# Fitting a helical minibinder to 7-carboxy-7-deazaguanine synthase

The site on this Desulfallaceae enzyme poses a problem of mixed chemistry. Leucine, isoleucine and valine side chains form a greasy surface, bordered by strands and loops that present backbone polar groups and a few charges. A binder has to cover the nonpolar part without crowding it or leaving buried polar groups unpaired.

Target sequence: MSNIPVNEIFGPTIQGEGMYCGYRTMFIRVAGCDYRCSWCDTKYAWSINQARQVLSEEEILDQLKERAKGITHRVTITGGNPCAHDLSRLISLLKMEKYLIHIETQGSIIPSWLHDVHHVCISPKPPSSGNITNYSSFNEFMNSEVSKELKVVVGTEEDYLYAKKVHQMYKLQPLTLQACTIGDPLPVLNWLISKVSSDPDFSDSVKVMPQVHVLIGIK

The starting design has 65 residues and three helices: HPRPTLPELLARLARRAERYREIARNGNGEAAGRRFRRLIWEAFRVMRRMPPAARREWVEAMRRR

Folding the sequences together gives this model.
């Protein structure tokens, strides 16, 4: 009954980001985002009108299973913002097929299906993105019981202070700082490593990572 | 020991990108994850030896893929 705007279904591949970096997963990228981040690397998923396909939940599952060929039962739903869609039925079908369901989102919208998934990577968008964090909805997301982690893209000193604020508010959540790459990838990464290495306000569990897709041409 | 040329550094980086694609096709579990993370940092060590302009050109080319 639902028709879901889909940009792509792909994999099996390796997750390049977050605490599951290096783990095998399928990906479903839905179209539609409530943000227009200035450095977005998936601008083709901003509008539902940019979807390459409009699919039912069954059609999504069929394409997923055809590509996965029983090799992996992890699926990462990303986009746009997957939380802008009613994915309740899709998630139910995926669980019936024994998929472990991961979500990539920015924490701006709390979906009705939040507690039906297995893990959420939440990427709140720092000031360099051009977005303003709504801390009321973000706090509600962060206080939920779902397994979750934080990932913050950092390119400027202002972004760094934003990431630190988010870390201090949610110290028990895993956090990855992703070095933003706009031009030369090394100066920002080296700067970020240096900053975090000497900063007592970050815990020892915080990770610093490069943006992988710019190094080796992966999605 | 002679210093590698820029074409040699670009070839090393391209080989790392191909190794990633092999891991993505064939790897599973935590061992594949460790190989992937090592490969990323090895790619950065190659990039560190490149001139900044060459690093920027590489990144721009990867964004177009």
């Amino acid at each position: 009954m639902s028709n879901i705007p889909v940009n792509e279904i792909f994999g099996p591949t390796i997750q390049g980001e977050g605490m599951y970096c290096g783990y095998r997963t399928m990906f479903i990228r839905v179209a539609g985002c409530d943000y227009r981040c200035s450095w977005c690397d998936t601008k083709y998923a901003w509008s539902i009108n940019q979807a390459r396909q409009v699919l039912s939940e069954e059609e999504i599952l069929d394409q997923l299973k055809e590509r996965a060929k029983g090799i992996t039962h992890r699926v990462t739903i990303t986009g746009g913002n997957p939380c802008a869609h009613d994915l309740s039925r899709l998630i139910s079908l995926l669980k019936m097929e024994k998929y472990l369901i991961h979500i990539e989102t920015q924490g701006s919208i709390i979906p009705s299906w939040l507690h039906d998934v297995h893990h959420v990577c939440i990427s709140p968008k720092p000031p360099s993105s051009g977005n303003i964090t709504n801390y009321s909805s973000f706090n509600e997301f962060m206080n939920s019981e779902v397994s979750k982690e934080l990932k913050v893209v950092v390119g400027t000193e202002e972004d760094y202070l934003y990431a630190k604020k988010v870390h201090q508010m949610y110290k028990l959540q895993p956090l990855t700082l992703q070095a933003c790459t706009i031009g030369d990838p090394l100066p920002v990464l080296n700067w970020l490593i240096s900053k975090v290495s000497s900063d007592p306000d970050f815990s020892d569990s915080v990770k610093v990572m490069p943006q992988v897709h710019v190094l080796i041409g992966i999605k | 020991h002679p210093r590698p040329t820029l074409p040699e550094l670009l070839a090393r980086l391209a080989r790392r990108a191909e190794r990633y694609r092999e891991i993505a096709r064939n790897g599973n579990g935590e061992a594949a994850g460790r190989r992937f993370r090592r490969l990323i940092w090895e790619a950065f060590r190659v990039m560190r030896r490149m001139p900044p302009a060459a690093r920027r050109e590489w990144v721009e080319a990867m964004r177009r893929r």

Every structure and outcome here is computed rather than measured, so effects on binding are at best reasonable guesses. Each variant is made from the best design so far and compared with it.

## 1. I23T, R48Q and R55L

The binder's Ile23, in helix 1, grazes target Ile14. Arg48, in helix 2, rests on target Leu186, while Arg55, in helix 3, lies against the target's Asp184 and Leu186 and forms a salt bridge with the aspartate.

The predicted effect is strongly negative, and the starting design stays. The variant has no reliable docked position. Leucine cannot make the salt bridge, which is a plausible cost, but any of the three mutations could contribute.

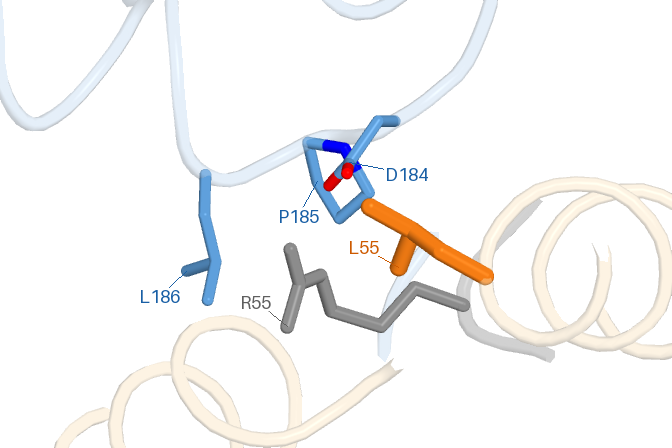
R55L near target Asp184, Pro185 and Leu186, with the variant laid onto the earlier pose; the old side chain is gray, the new one orange and the target's residues blue. In every panel, a dashed line is a polar contact in that particular model; only those that persist from model to model count as bonds in the text.

## 2. A24K

Ala24, in the binder's first helix, lightly touches the target's Pro12, Thr13 and Ile14.

The lysine variant is a much poorer predicted binder and is dropped. With its placement uncertain, no new contacts can be read. Presumably a charged side chain is costly to bury beside proline and isoleucine without a partner.

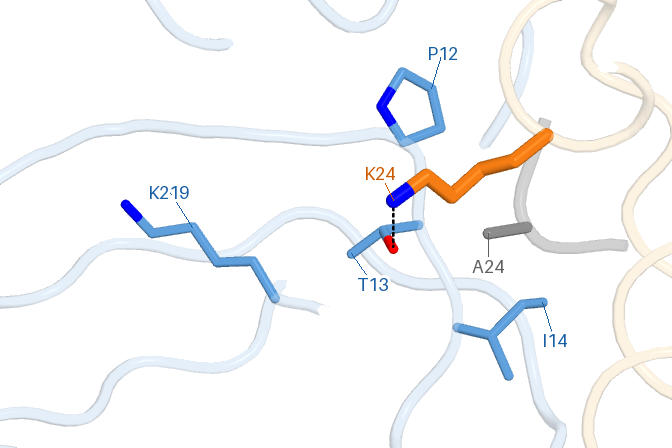
A24K with target Pro12, Thr13, Ile14 and Lys219.

## 3. E30D

The binder's Glu30, early in helix 2, makes only slight contact with target Tyr23. Aspartate keeps the charge on a shorter side chain.

Predicted binding is essentially unchanged, so Glu30 stays. Asp30 hydrogen-bonds to target Tyr23, and binder Arg21 gains a bond to the backbone of target Ile216, but binder Tyr20 loses its bond to target Thr13. These and some shifts in packing may simply cancel.

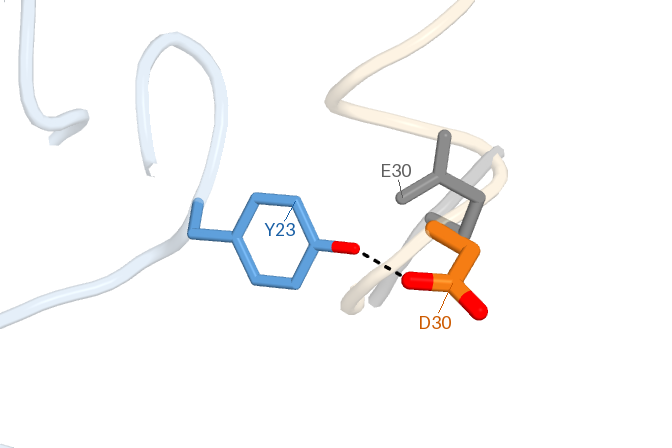
E30D beside target Tyr23.

## 4. G33A

Gly33, in the binder's second helix, just reaches target Gly22.

Here the predicted effect is positive, and the variant becomes the best design so far. The new methyl group packs against the target's Gly22 and Tyr23. Elsewhere, binder Leu39 replaces Ile40 against target Ile216, and binder Trp58 gains a hydrogen bond to the backbone of target Val214. Alanine probably fills a small gap while also steadying the helix, which glycine does poorly.

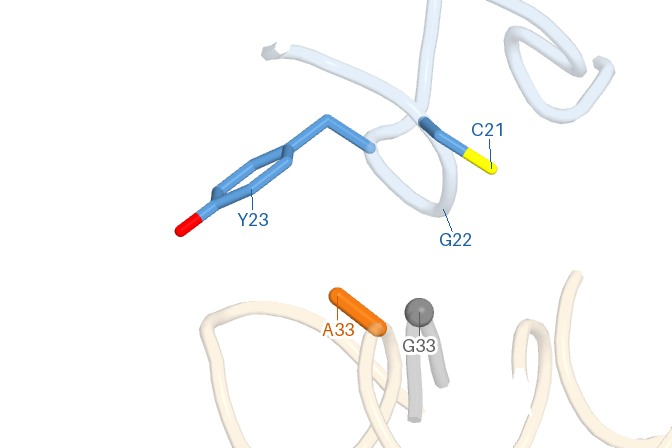
G33A with target Cys21, Gly22 and Tyr23.

## 5. E30S, A33G and P52I

In the current design, binder Glu30 hydrogen-bonds to target Tyr23, and Ala33 sits against target Gly22 and Tyr23. Pro52, at the start of helix 3, brushes target Asp184.

This variant is a poorer predicted binder, with no dependable pose, and is set aside. Returning to glycine removes the methyl group that helped on its own, so it likely accounts for some of the loss. The shares of the other two mutations are unknown.

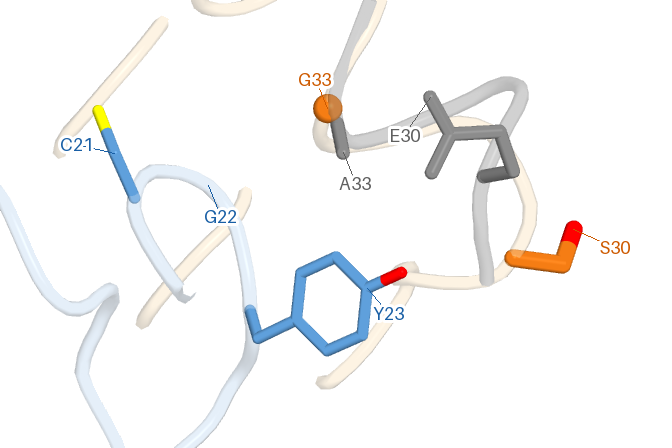
A33G and E30S with target Cys21, Gly22 and Tyr23.

## 6. G27Y, R37W and V59H

Gly27, in the binder loop between helices 1 and 2, lies at the edge of target Arg24. Arg37, in helix 2, hydrogen-bonds to the backbone of target Cys21. Val59, in helix 3, packs against target Pro185 and Val214.

The combination has a large negative predicted effect and is not kept. No trustworthy complex emerges. The three rings could restrict the loop, disrupt the hydrogen bond and crowd a nonpolar contact, but these possibilities cannot be separated.

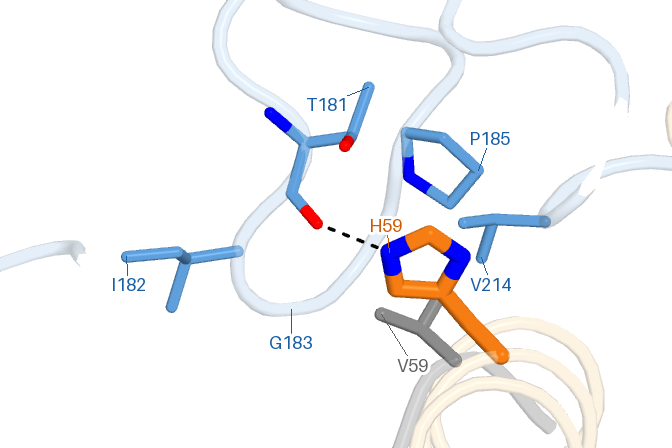
V59H among target Thr181, Ile182, Gly183, Pro185 and Val214.

## 7. A17L

The binder's Ala17, in helix 1, is only marginally in contact with target Ile216.

The predicted effect is neutral, and alanine stays. Leu17 does pack against Ile216, as does binder Met62. However, binder Tyr20 gives up its hydrogen bond to target Thr13 and its contact with target Ile218, so the added packing may be offset nearby.

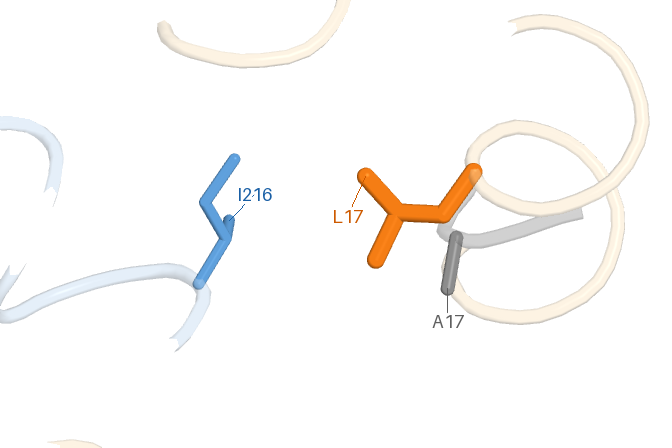
A17L beside target Ile216, with the old binder laid onto the new pose.

## 8. R16K, A43N and F44L

Binder Arg16, in helix 1, grazes target Ile216. In helix 2, Ala43 skims the target's Leu215 and Ile216, and Phe44 lies on its Leu186 and Leu189.

The result is a better predicted binder, and all three mutations are carried forward. Lys16 makes no lasting contact, Asn43 packs against target Leu215 and Ile216, and Leu44 meets target Leu189 and Leu215. Binder Trp41 loses contact with target Pro210. Leucine may nest among the target's leucines more easily than a flat ring, while asparagine reaches farther than alanine, but no single mutation can be credited.

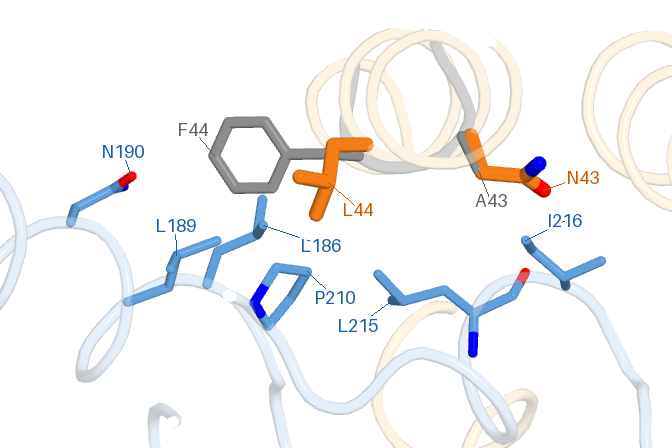
F44L and A43N with target Leu186, Leu189, Asn190, Pro210, Leu215 and Ile216.

## 9. F36W

Phe36, in the binder's second helix, is surrounded by the target's Ile14, Gly16, Cys21, Gly22, Val212, Ile216 and Ile218.

With tryptophan the predicted effect is negative, so phenylalanine remains. Trp36 touches exactly the same residues, and the contacts therefore do not explain the loss. The larger indole may strain the pocket or bury its NH group without a partner.

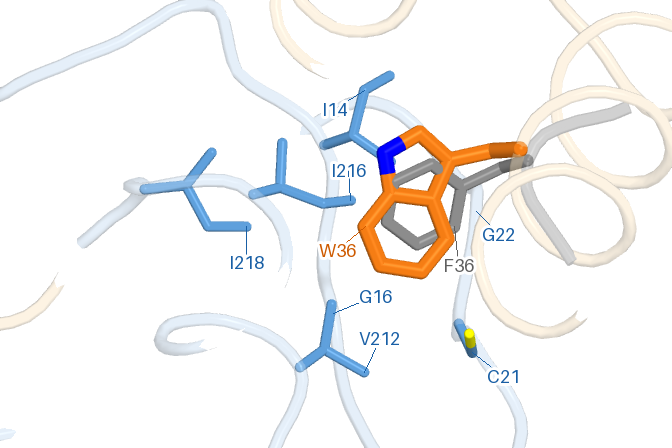
F36W among target Ile14, Gly16, Cys21, Gly22, Val212, Ile216 and Ile218.

## 10. R12G, R48E and A61E

The binder's Arg12, in helix 1, and Ala61, in helix 3, have no consistent contact with the target. Its Arg48 leans on target Leu186.

This is a far poorer predicted binder, and it is discarded. It finds no convincing pose. Glycine could weaken helix 1, and together the mutations shift the binder's charge sharply toward negative, but the cause is unresolved.

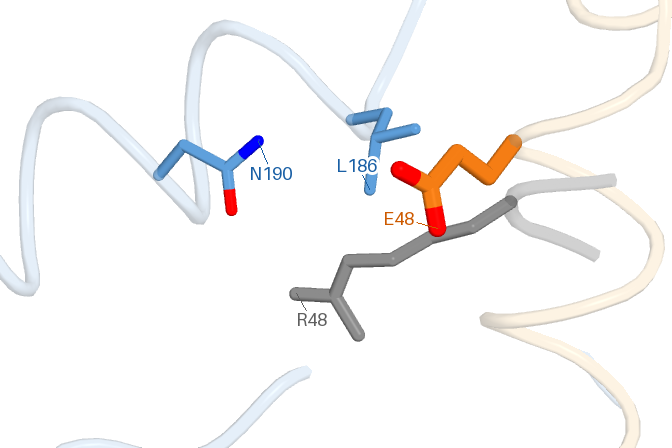
R48E with target Leu186 and Asn190.

## 11. A17W, L39Y and V59Y

Binder Ala17 grazes target Ile216, and Leu39, in helix 2, packs against it. Binder Val59 sits among the target's Thr181, Pro185 and Val214.

The predicted effect is strongly negative, leaving the best design so far in place. The docking is too uncertain to show contacts. Large rings at positions 17 and 39 may compete for space around Ile216. Val59 has now been replaced by a ring in two unfavorable variants, which suggests limited room there, although neither isolates it.

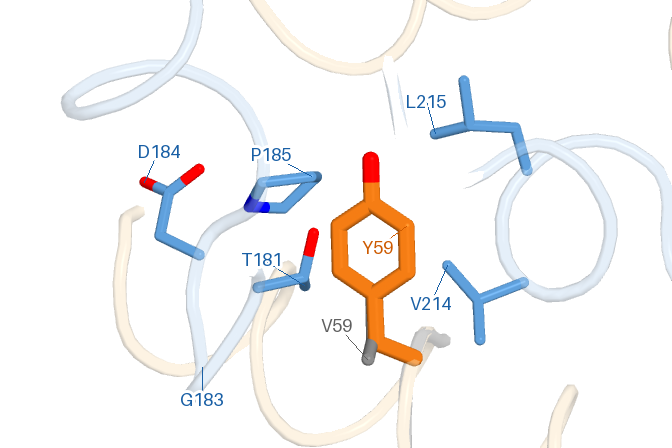
V59Y with target Thr181, Gly183, Asp184, Pro185, Val214 and Leu215, the variant laid onto the earlier pose.

## 12. G29E

Gly29, in the binder loop before helix 2, makes glancing contact with target Tyr23.

Glutamate gives a poorer predicted binder and is not adopted. Glu29 packs against Tyr23 and forms a salt bridge with target Arg74, while binder Glu30 loses its hydrogen bond to Tyr23. An exposed salt bridge often contributes little, and the loop may need a backbone shape that glycine adopts more easily.

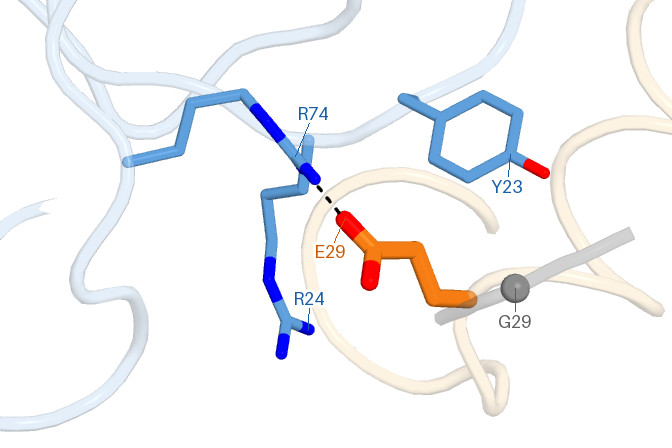
G29E with target Tyr23, Arg24 and Arg74.

## 13. A17L, A24L and R48E

On the binder, Ala17 lightly touches target Ile216, Ala24 rests on target Ile14, and Arg48 lies against target Leu186.

Together these have a positive predicted effect, and the variant becomes the best design so far. Leu17 packs against target Ile216, Leu24 spreads across the target's Pro12, Thr13, Ile14 and Arg24, and Glu48 keeps the Leu186 contact. Binder Trp41 gains packing on target Ile193 and Pro210, although binder Tyr20 and Trp58 lose hydrogen bonds to the backbone of target Ile14 and Val214, respectively.

Leu24 is a plausible contributor, since A17L alone was neutral in an earlier design, but it is not tested by itself. The contrast with A24K suggests that this position accepts bulk if it is nonpolar. R48E is evidently tolerated here, so it need not have caused the loss in variant 10.

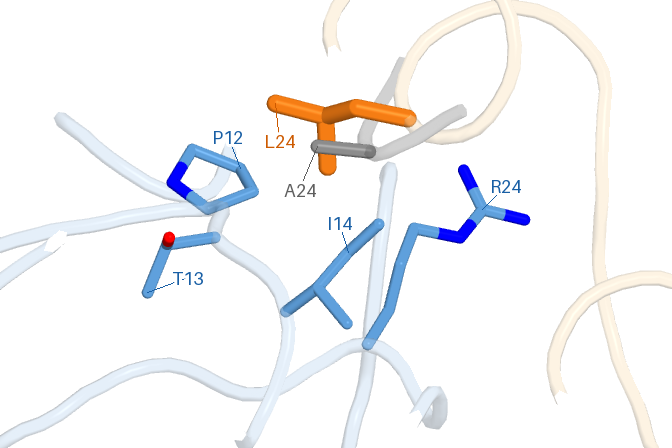
A24L with target Pro12, Thr13, Ile14 and Arg24.

## 14. G29E

The same mutation is made in the updated design, where binder Gly29 still only grazes target Tyr23.

The predicted effect is again negative, and glycine stays. Glu29 makes the same contact with Tyr23 and the same salt bridge with target Arg74. This time binder Tyr20 loses its bond to target Thr13 and its packing on target Ile216 and Ile218, while binder Leu13 and Val59 gain contacts. Different losses from the same mutation are consistent with a disturbed loop that shifts the neighboring helices.

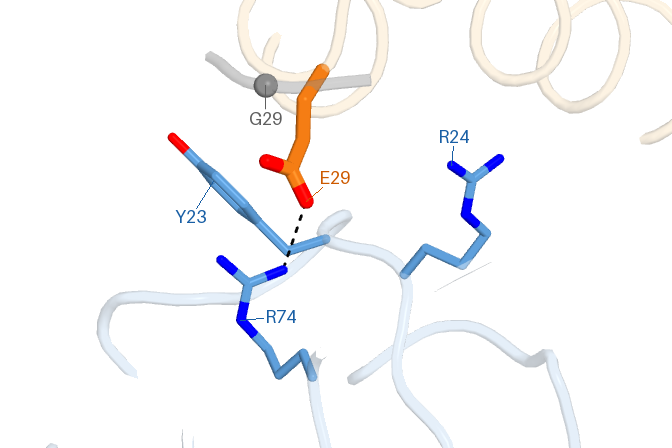
G29E in the updated design, with target Tyr23, Arg24 and Arg74.

## 15. N28D

Asn28, in the same binder loop, lightly touches target Arg24. Aspartate has nearly the same shape but carries a negative charge.

The variant is a much poorer predicted binder and is dropped. Asp28 holds no steady target contact, despite the nearby arginine. Along helix 1, Tyr20 loses its bond to target Thr13, Ile23 leaves target Ile14, and Leu24 leaves target Arg24. The charge may rearrange the loop and displace that helix.

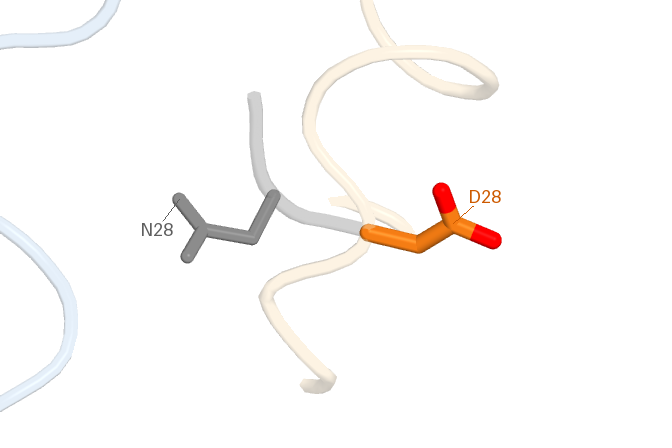
N28D, with the old binder laid onto the new pose and no target residue close enough to draw.

## 16. R3P

Arg3, in the binder's N-terminal loop, makes no sustained contact with the target.

There is no appreciable predicted effect, and arginine is retained. Pro3 also stays clear of the target, which probably explains why the exchange matters so little.

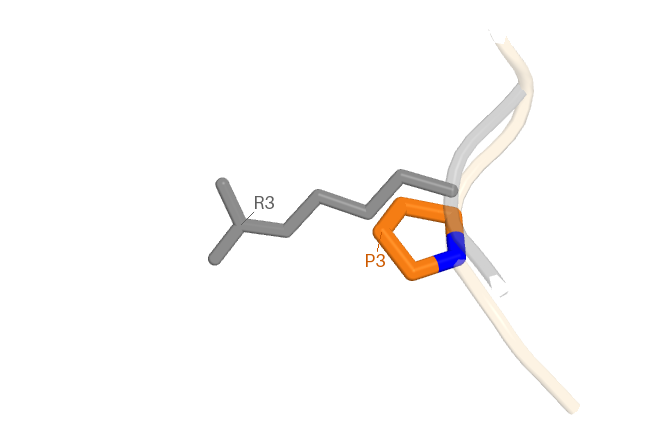
R3P, with no target residue close enough to draw.

## The resulting design

The overall best is variant 13, which carries R16K, A17L, A24L, G33A, A43N, F44L and R48E. It is a far better predicted binder than the starting design, and its interface is modelled with confidence.

Final sequence: HPRPTLPELLARLARKLERYREILRNGNGEAAARRFRRLIWENLRVMERMPPAARREWVEAMRRR

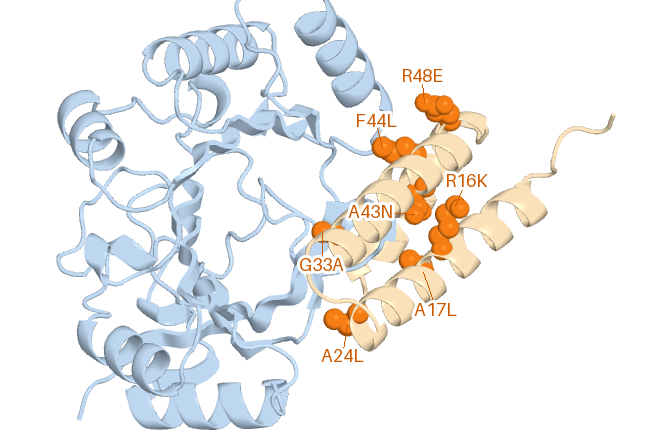
The whole final complex, with the target pale blue, the binder pale orange and side chains that differ from the start as orange spheres.

## What this target wants from a binder

The predictions favor a nonpolar center with closely matched side chain sizes. On binder helix 2, phenylalanine at 36 fills the pocket lined by target Ile14, Cys21, Gly22, Val212 and Ile216, and alanine at 33 fits against target Gly22 and Tyr23. Binder Ile40, Trp41, Leu44 and Met47 extend the cover over the target's Pro185, Leu189, Ile193, Pro210 and Leu215. On helix 1, Leu17, Tyr20, Ile23 and Leu24 cover target Ile216 and the stretch from Pro12 to Ile14. On helix 3, Val59 and Met62 lie against target Val214.

The favored design also has polar anchors, though their individual worth is not established. Binder Tyr20 hydrogen-bonds to target Thr13, Glu30 to target Tyr23, and the Gly27 backbone to target Arg24. Binder Arg37 and Trp58 bond to the backbone of target Cys21 and Leu215, respectively, and binder Arg55 pairs with target Asp184.

The predictions disfavor lysine at binder position 24, tryptophan at 36, glycine at 33, and acidic replacements for Asn28 or Gly29, even when a new salt bridge forms. With less certainty, they also argue against rings at 59, added aromatic bulk around target Ile216, and removing Arg55.